Edits to a helical minibinder against a Trichuris cystatin domain-containing protein

The surface that the binder covers on this cystatin domain-containing protein from Trichuris consists of a patch of β-strands, the adjoining loops and the edge of a helix. All structures and binding effects described here are predictions from computer models of the interface, and none has been measured.

Target sequence: MLRVTALLFAFAFATSNGFLAGGWSPMDPGSEQAKEVAHKSLADRNAKTDSVYHDMLIKIVEATTQVVNGINYELKMYIGQSTCTKKDVKPEEVHSKCKLSDGDSAQKCKVNVYEQPWTNIFEVNEFSCKSATRQEALQA

Starting binder sequence: SQEADIALLIANMQVLLSLILEHKGAGEGERRAIMKEINATMKRIDALIKKHADYPKIEDYKEMFNYFKREVAKL

Computed backbone of the complex, before any changes:
């Protein structure tokens, strides 16, 4: 599997077009790296929004990555309201300290991140969401 | 050309990232083979960086490679 995946990345990269601009590669949505990017992008969003409660990750349904002069990520993921208020819990602590609230609502989001870990740059370039349900998120 | 080699450098960086991520999820039986590919990929990256020391953005790629080497060391 891994060797096939690595070969497919190299093959697709070589055959996709006249330059390597489309060098987006799939990554496992269940991987720890995908979760790390999701949690950090949510912390950034929670810090910027005026809601009383933090939102937290329900499920990542798709993840891709692209090497440039840093690392680009694109995630498709479901989020929902957590049990924690922004007064009580810091945005970066939500994933470890909070639980998903009871309720039917969720959001399906497209997230684009650029990072350079070696210079401590993490930029959320898109975080756009549309209404969804908890049932939809669970079935995804 | 230098441009072609920089494109190849970026491609090898992408392969290295993918191999690191796959190693983290791999069972014991696959890790040795993945590490062999990691080491081969790192050798190609190192060679391309040294060949193109005069490329204006080469310091950015050196920093990226150093980051990936540190990630490999954690495996």
């Amino acid at each position: 599997m891994l060797r096939v995946t690595a070969l497919l990345f190299a093959f697709a990269f070589a055959t996709s077009n006249g330059f390597l601009a489309g060098g987006w590669s799939p990554m496992d949505p269940g991987s720890e790296q995908a979760k790390e990017v999701a949690h950090k992008s949510l912390a950034d969003r929670n810090a910027k929004t005026d809601s009383v409660y933090h939102d937290m990750l329900i499920k990542i349904v798709e993840a891709t990555t692209q090497v440039v002069n840093g690392i680009n990520y694109e995630l498709k993921m479901y989020i929902g309201q957590s049990t924690c208020t922004k007064k009580d819990v810091k945005p970066e602590e939500v994933h470890s300290k909070c639980k998903l609230s009871d309720g039917d609502s969720a959001q399906k989001c497209k997230v684009n991140v650029y990072e350079q870990p070696w210079t401590n740059i993490f930029e959320v370039n898109e975080f756009s969401c549309k209404s969804a349900t908890r049932q939809e998120a669970l079935q995804a | 050309s230098q441009e072609a080699d920089i494109a190849l450098l970026i491609a090898n960086m992408q392969v290295l990232l993918s191999l690191i991520l796959e190693h983290k999820g791999a069972g014991e039986g696959e890790r040795r083979a993945i590490m062999k590919e990691i080491n081969a990929t790192m050798k190609r990256i190192d060679a391309l960086i040294k060949k193109h020391a005069d490329y204006p953005k080469i310091e950015d790629y050196k920093e990226m490679f150093n980051y990936f080497k540190r990630e490999v060391a954690k495996l």

The 75-residue starting binder meets the target through helices 1 and 3. Each round edits the parent, meaning the best design so far, and is compared with it.

In round 1, Leu19Met/Phe68Leu is predicted to make the binder a far looser partner for the target. The variant cannot be placed reliably. Binder Leu19, in helix 1, has no steady target contact, whereas Phe68, in helix 3, rests against target Ile71. Losing that aromatic ring is the likelier cause, though the edits are not tested separately.

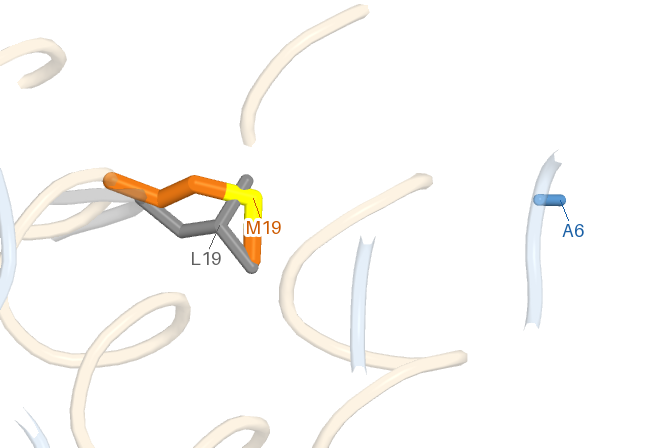
Leu19Met near target Ala6, with the old side chain gray, the new one orange and target residues blue, as in all close-ups. Only one of the repeated predictions is pictured each time, with dashes for its possible hydrogen bonds; the text follows the consensus of the predictions, so the two can differ.

In round 2, the modelled Glu22Ile/Glu63Lys variant binds about as favorably as the parent, which is kept. The binder shifts, and its residue 22, in helix 1, trades target Leu2 for Leu7. Lys63, in helix 3, lies against target Trp118 as the glutamate did, suggesting that this contact does not depend on a particular charge.

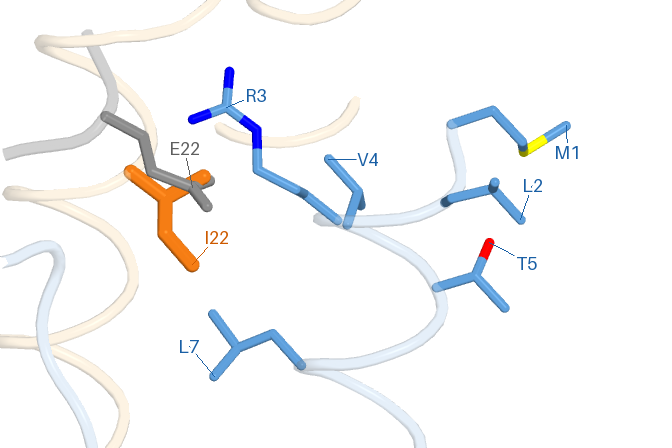
Glu22Ile with target Met1 to Thr5 and Leu7.

The round 3 mutant, Glu63Arg/Tyr67Ala, should bind far less avidly than the parent. No dependable arrangement emerges. Binder Tyr67, in helix 3, normally lies against target Pro117 and Trp118, and alanine lacks the broad face that suits those rings. Since position 63 accepts a positively charged lysine, the tyrosine edit is more suspect.

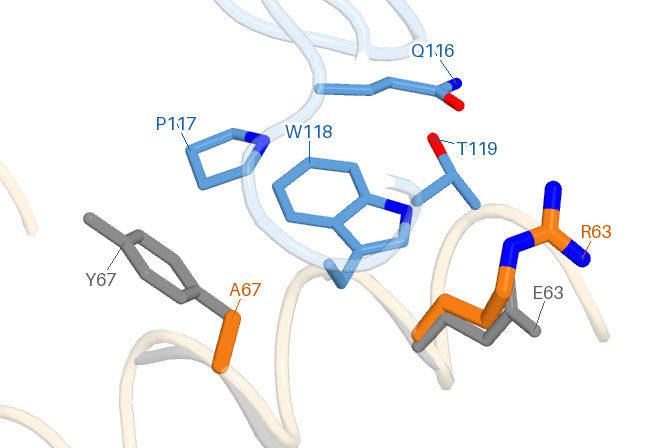
Glu63Arg/Tyr67Ala laid onto the earlier design's pose, with target Gln116 to Thr119.

In round 4, the Val15Gln/Glu63Ala variant is computed to bind more strongly, and it becomes the parent. Binder Gln15, in helix 1, grazes target Val4, where the valine had no steady contact. Ala63 keeps the contact with target Trp118 without holding a charge beside the ring. Binder Glu22 also gains contact and a salt bridge with target Arg3. Neither edit can be credited alone.

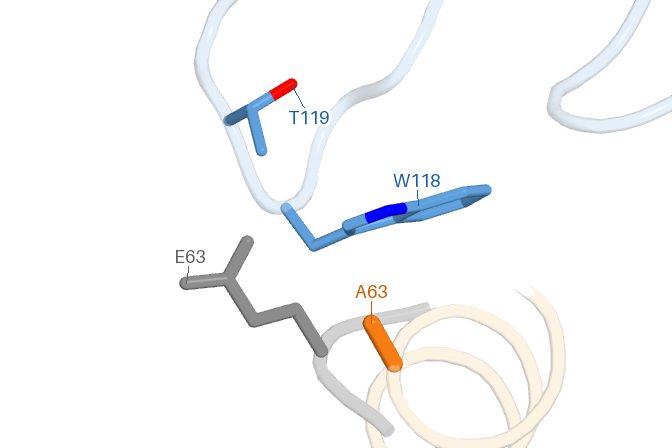
Glu63Ala with target Trp118 and Thr119.

On the round 5 prediction, Ile10Gln/Met13Arg would make binding much weaker. The complex is left unresolved. In the parent's helix 1, Ile10 sits against target Leu20 and Val67, and Met13 also meets Val67. Polar and charged replacements probably suit this hydrophobic patch poorly.

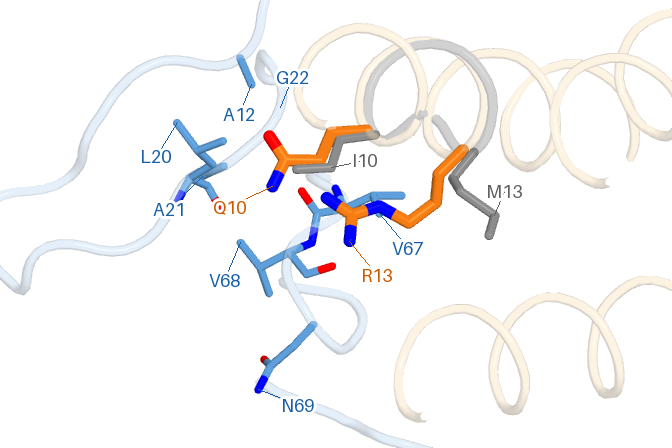
Ile10Gln/Met13Arg laid onto the earlier design's pose, with target Leu20, Val67 and nearby residues.

In round 6, Gln14Thr/Ser18Asp is expected to give the target a tighter partner, and both helix 1 edits are carried forward. Binder Gln14 had contacted target Ser25, Gln66 and Val67 and hydrogen-bonded to the Val67 backbone, while the shorter threonine only brushes Gly22, Gly23, Ser25 and Val67. Binder residue 18 exchanges contact with target Val4 for a hydrogen bond to Ser25, which may outweigh that loss. The binder also shifts, and its Glu22 no longer rests against target Arg3.

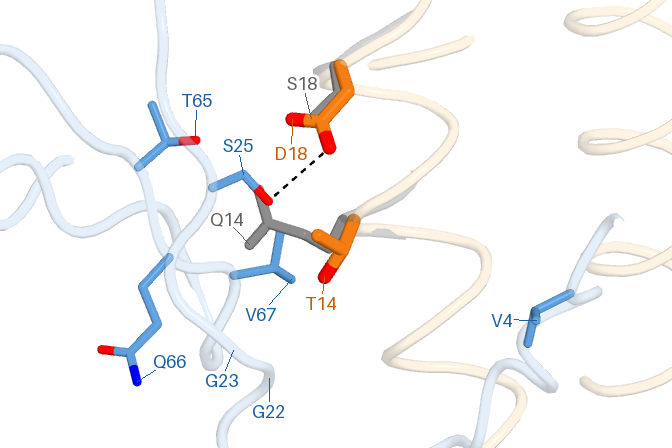
Gln14Thr/Ser18Asp with target Val4, Ser25, Val67 and nearby residues.

In models from round 7, the Tyr67Met variant binds far less favorably than the parent. Its position on the target is uncertain. This single edit shows that the predictions depend on binder Tyr67, presumably because a flexible, nonaromatic chain cannot replace its flat ring against target Pro117 and Trp118.

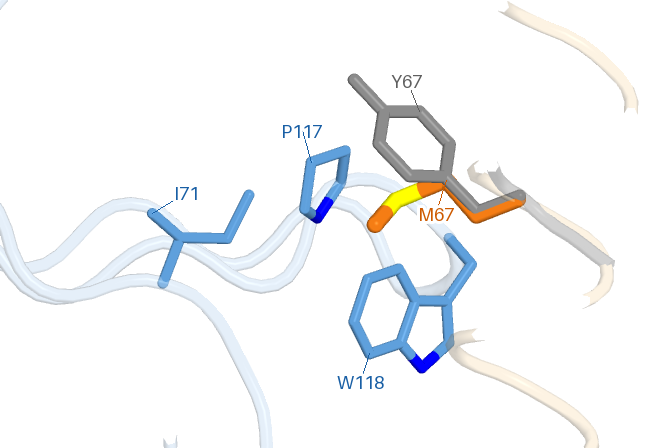
Tyr67Met laid onto the earlier design's pose, with target Ile71, Pro117 and Trp118.

The round 8 mutant, Thr14Gln, should bind more avidly, and it becomes the parent. In place of threonine's glancing contacts, the restored glutamine lies against target Ser25 and Val67 and hydrogen-bonds to Thr65 and the Val67 backbone. Its reach and amide group plausibly explain the gain. This design differs from the round 4 design only by Ser18Asp, so the two successive gains also support the aspartate.

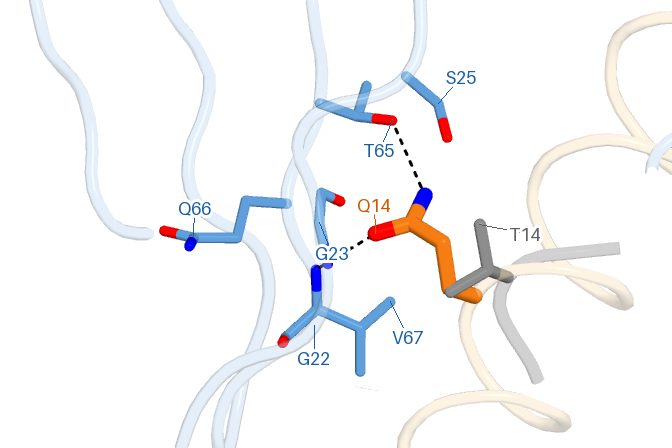
Thr14Gln with target Gly22, Gly23, Ser25 and Thr65 to Val67.

In round 9, the Glu22Pro/Glu37Gln variant is predicted to bind much less strongly than the parent. Binder residue 22 loses its contact with target Met1, and residue 37, in helix 2, loses a faint one with Val4. The binder shifts, and its Leu21 leaves target Met27. Proline may distort helix 1, although its effect is not isolated.

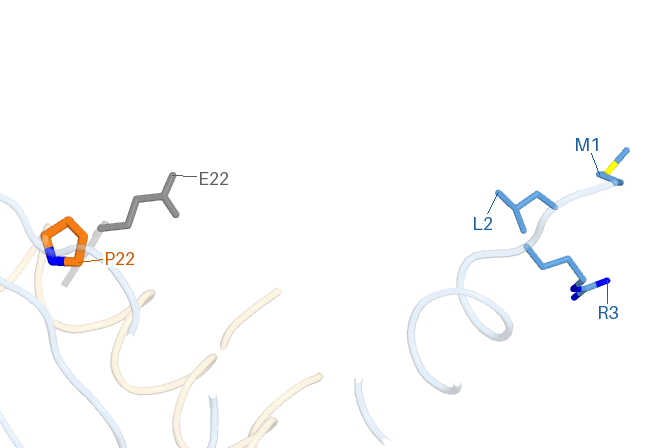
Glu22Pro with target Met1, Leu2 and Arg3.

On the round 10 prediction, Ile10Val/Tyr67Ile would weaken binding greatly. No trustworthy placement is found. Valine offers less surface than binder Ile10 to target Leu20 and Val67, while isoleucine removes the ring beside target Pro117 and Trp118. Given round 7, the latter could suffice, leaving the effect of valine unknown.

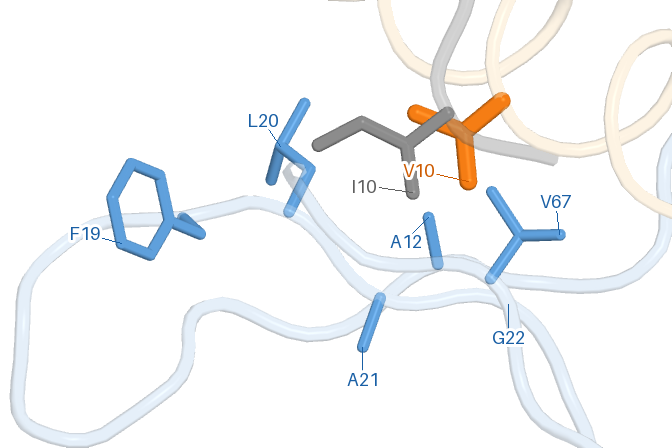
Ile10Val with target Leu20, Val67 and nearby residues.

In round 11, Glu3Asp/Leu17Glu is expected to leave the target with a far looser partner. The model settles on no clear complex. Both edits are in helix 1, where Glu3 has no steady target contact but Leu17 nestles against target Thr65, Val67 and Ile71. Burying a carboxylate in this largely nonpolar site is probably costly.

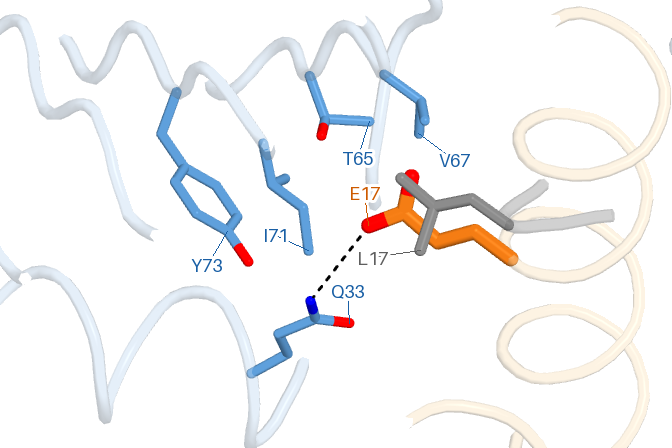
Leu17Glu with target Gln33, Thr65, Val67, Ile71 and Tyr73.

In round 12, the modelled Leu17Arg/Tyr61Ser variant binds far less favorably than the parent. Binder Arg17 still meets target Val67 and Ile71, and hydrogen-bonds to Thr65 and Tyr73. Binder Gln14 switches a hydrogen bond from target Thr65 to Ser25, and binder Lys57 and Asp60 gain bonds to the target's Gly18 backbone and Asn69, respectively. Ser61, in helix 3, loses the tyrosine's light contacts with target Leu20 and Val68. The contacts do not readily explain so large a drop, though a charge at position 17 may again be to blame.

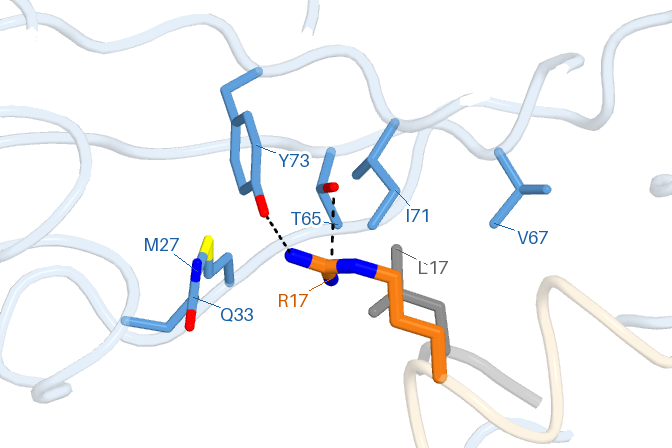
Leu17Arg with target Thr65, Val67, Ile71, Tyr73 and nearby residues.

The round 13 mutant, Asp18Asn/Met64Pro, should bind much less avidly than the parent. Its placement is unreliable. Asparagine could in principle keep binder Asp18's hydrogen bond to target Ser25. Proline seems more disruptive, as it can bend helix 3 and removes the methionine side chain that spans target Val67, Asn69 and Trp118.

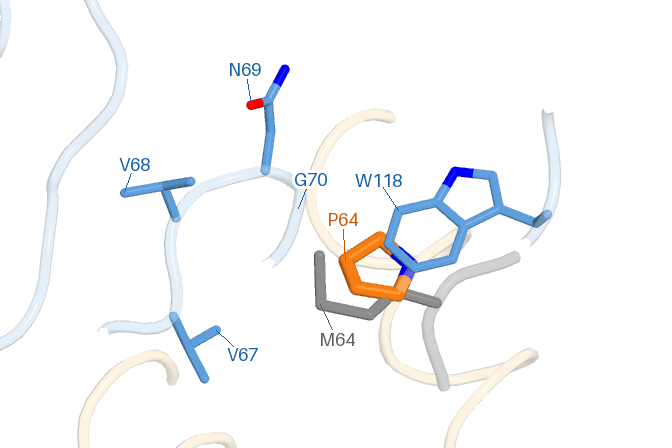
Met64Pro with target Val67 to Gly70 and Trp118.

In round 14, the Asp18Tyr/Glu37Leu variant is computed to bind far less strongly than the parent. Binder residue 18 gives up its hydrogen bond to target Ser25 and meets Leu7, while residue 37 skims target Leu8 instead of Val4. The binder moves, its Gln14 gains a bond to target Ser25, and its Ile10 leaves target Leu20. The bulky tyrosine may displace helix 1.

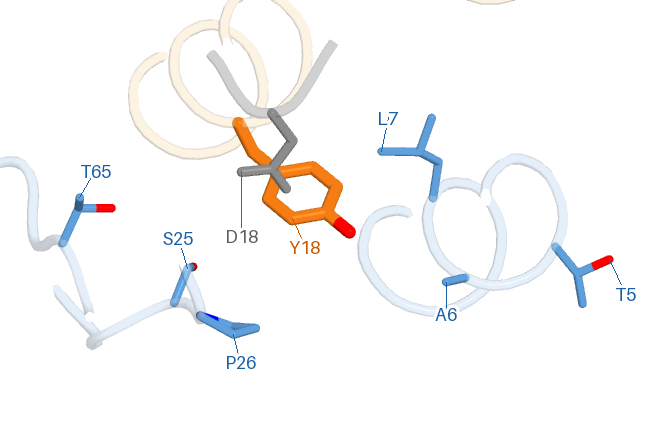
Asp18Tyr with target Leu7, Ser25 and nearby residues.

On the round 15 prediction, Gln14Glu/Asp18Ser would make binding far weaker. No convincing complex forms, so the parent's hydrogen bonds to target Ser25, Thr65 and Val67 cannot be traced. The round 4 design accommodates Ser18 and differs only at position 14, which implicates the glutamate. It adds a charge and lacks glutamine's side-chain hydrogen-bond donor.

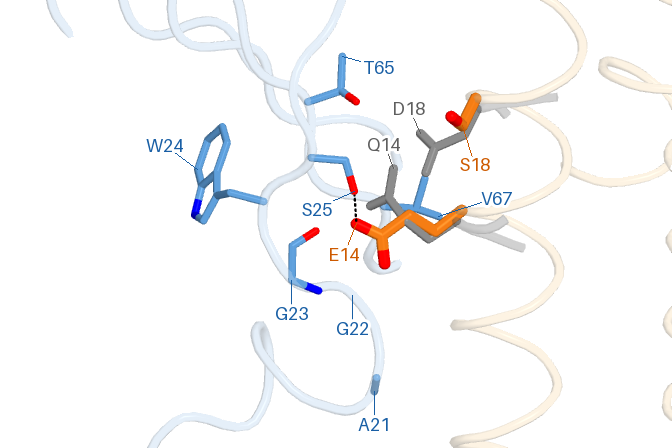
Gln14Glu/Asp18Ser with target Ser25, Thr65, Val67 and nearby residues.

In round 16, Leu8Met/Leu21Ile is predicted to leave the target with an essentially unchanged partner, and the parent is retained. Within helix 1, residue 8 stays without a steady target contact, and Ile21 meets target Met27 and Gln33 just as leucine does. Either branched hydrophobic side chain appears adequate there.

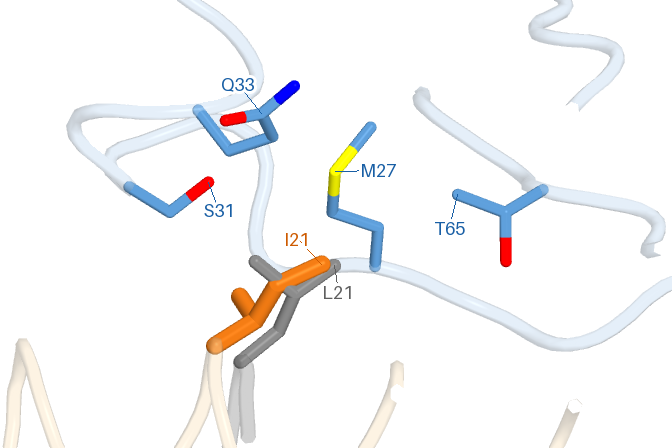
Leu21Ile with target Met27, Ser31, Gln33 and Thr65.

In models from round 17, the Gln14Ile variant binds far less favorably than the parent. It has no well-defined placement. Isoleucine cannot reproduce glutamine's side-chain hydrogen bonds to target Thr65 and the Val67 backbone. Threonine, also branched, does give a defined complex, so this site probably prefers a neutral polar group.

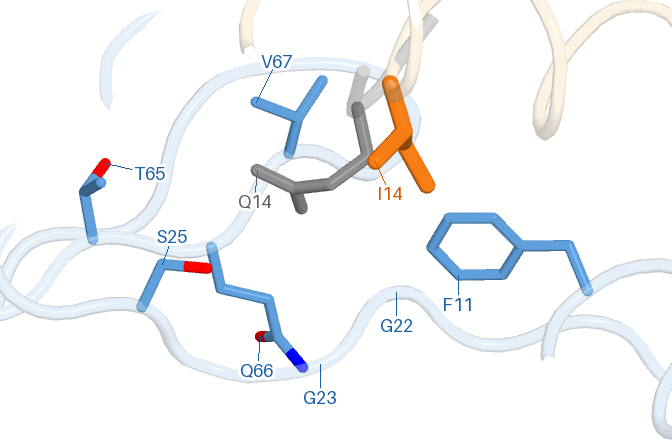
Gln14Ile with target Ser25, Thr65, Val67 and nearby residues.

The best design overall comes from round 8 and carries Val15Gln/Ser18Asp/Glu63Ala relative to the start. It is predicted to bind far better than the starting binder, with a confidently modelled interface.

Final binder sequence: SQEADIALLIANMQQLLDLILEHKGAGEGERRAIMKEINATMKRIDALIKKHADYPKIEDYKAMFNYFKREVAKL

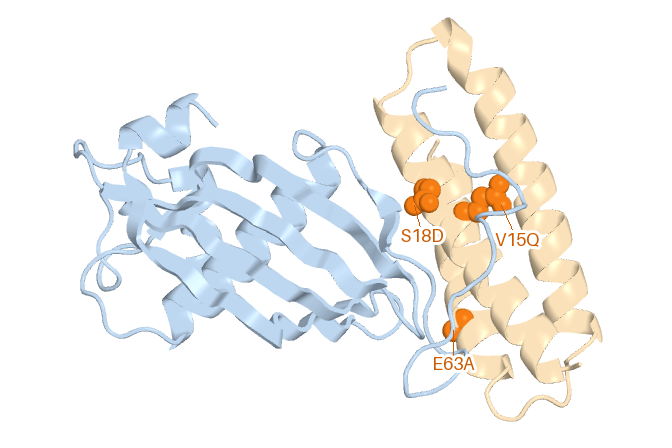
The whole final complex, with the target pale blue, the binder pale orange and side chains that differ from the start as orange spheres.

For this target, the predictions favor a hydrophobic core bordered by specific hydrogen bonds. On binder helix 1, they favor glutamine at 14 for target Thr65 and the Val67 backbone, and aspartate at 18 for target Ser25. Nonpolar Ile10 and Leu17 cover target Leu20, Val67 and Ile71, and either leucine or isoleucine at 21 suits target Met27 and Gln33. On helix 3, they favor tyrosine at 67 against target Pro117 and Trp118, with Met64 and Phe68 completing the hydrophobic face and position 63 accepting alanine. The clearest things to avoid are losing the ring at 67 and placing isoleucine or glutamate at 14. On evidence from paired edits only, the predictions also disfavor polar or charged replacements at 10, 13 and 17, a bulky ring at 18, leucine at 68, and proline in either contacting helix.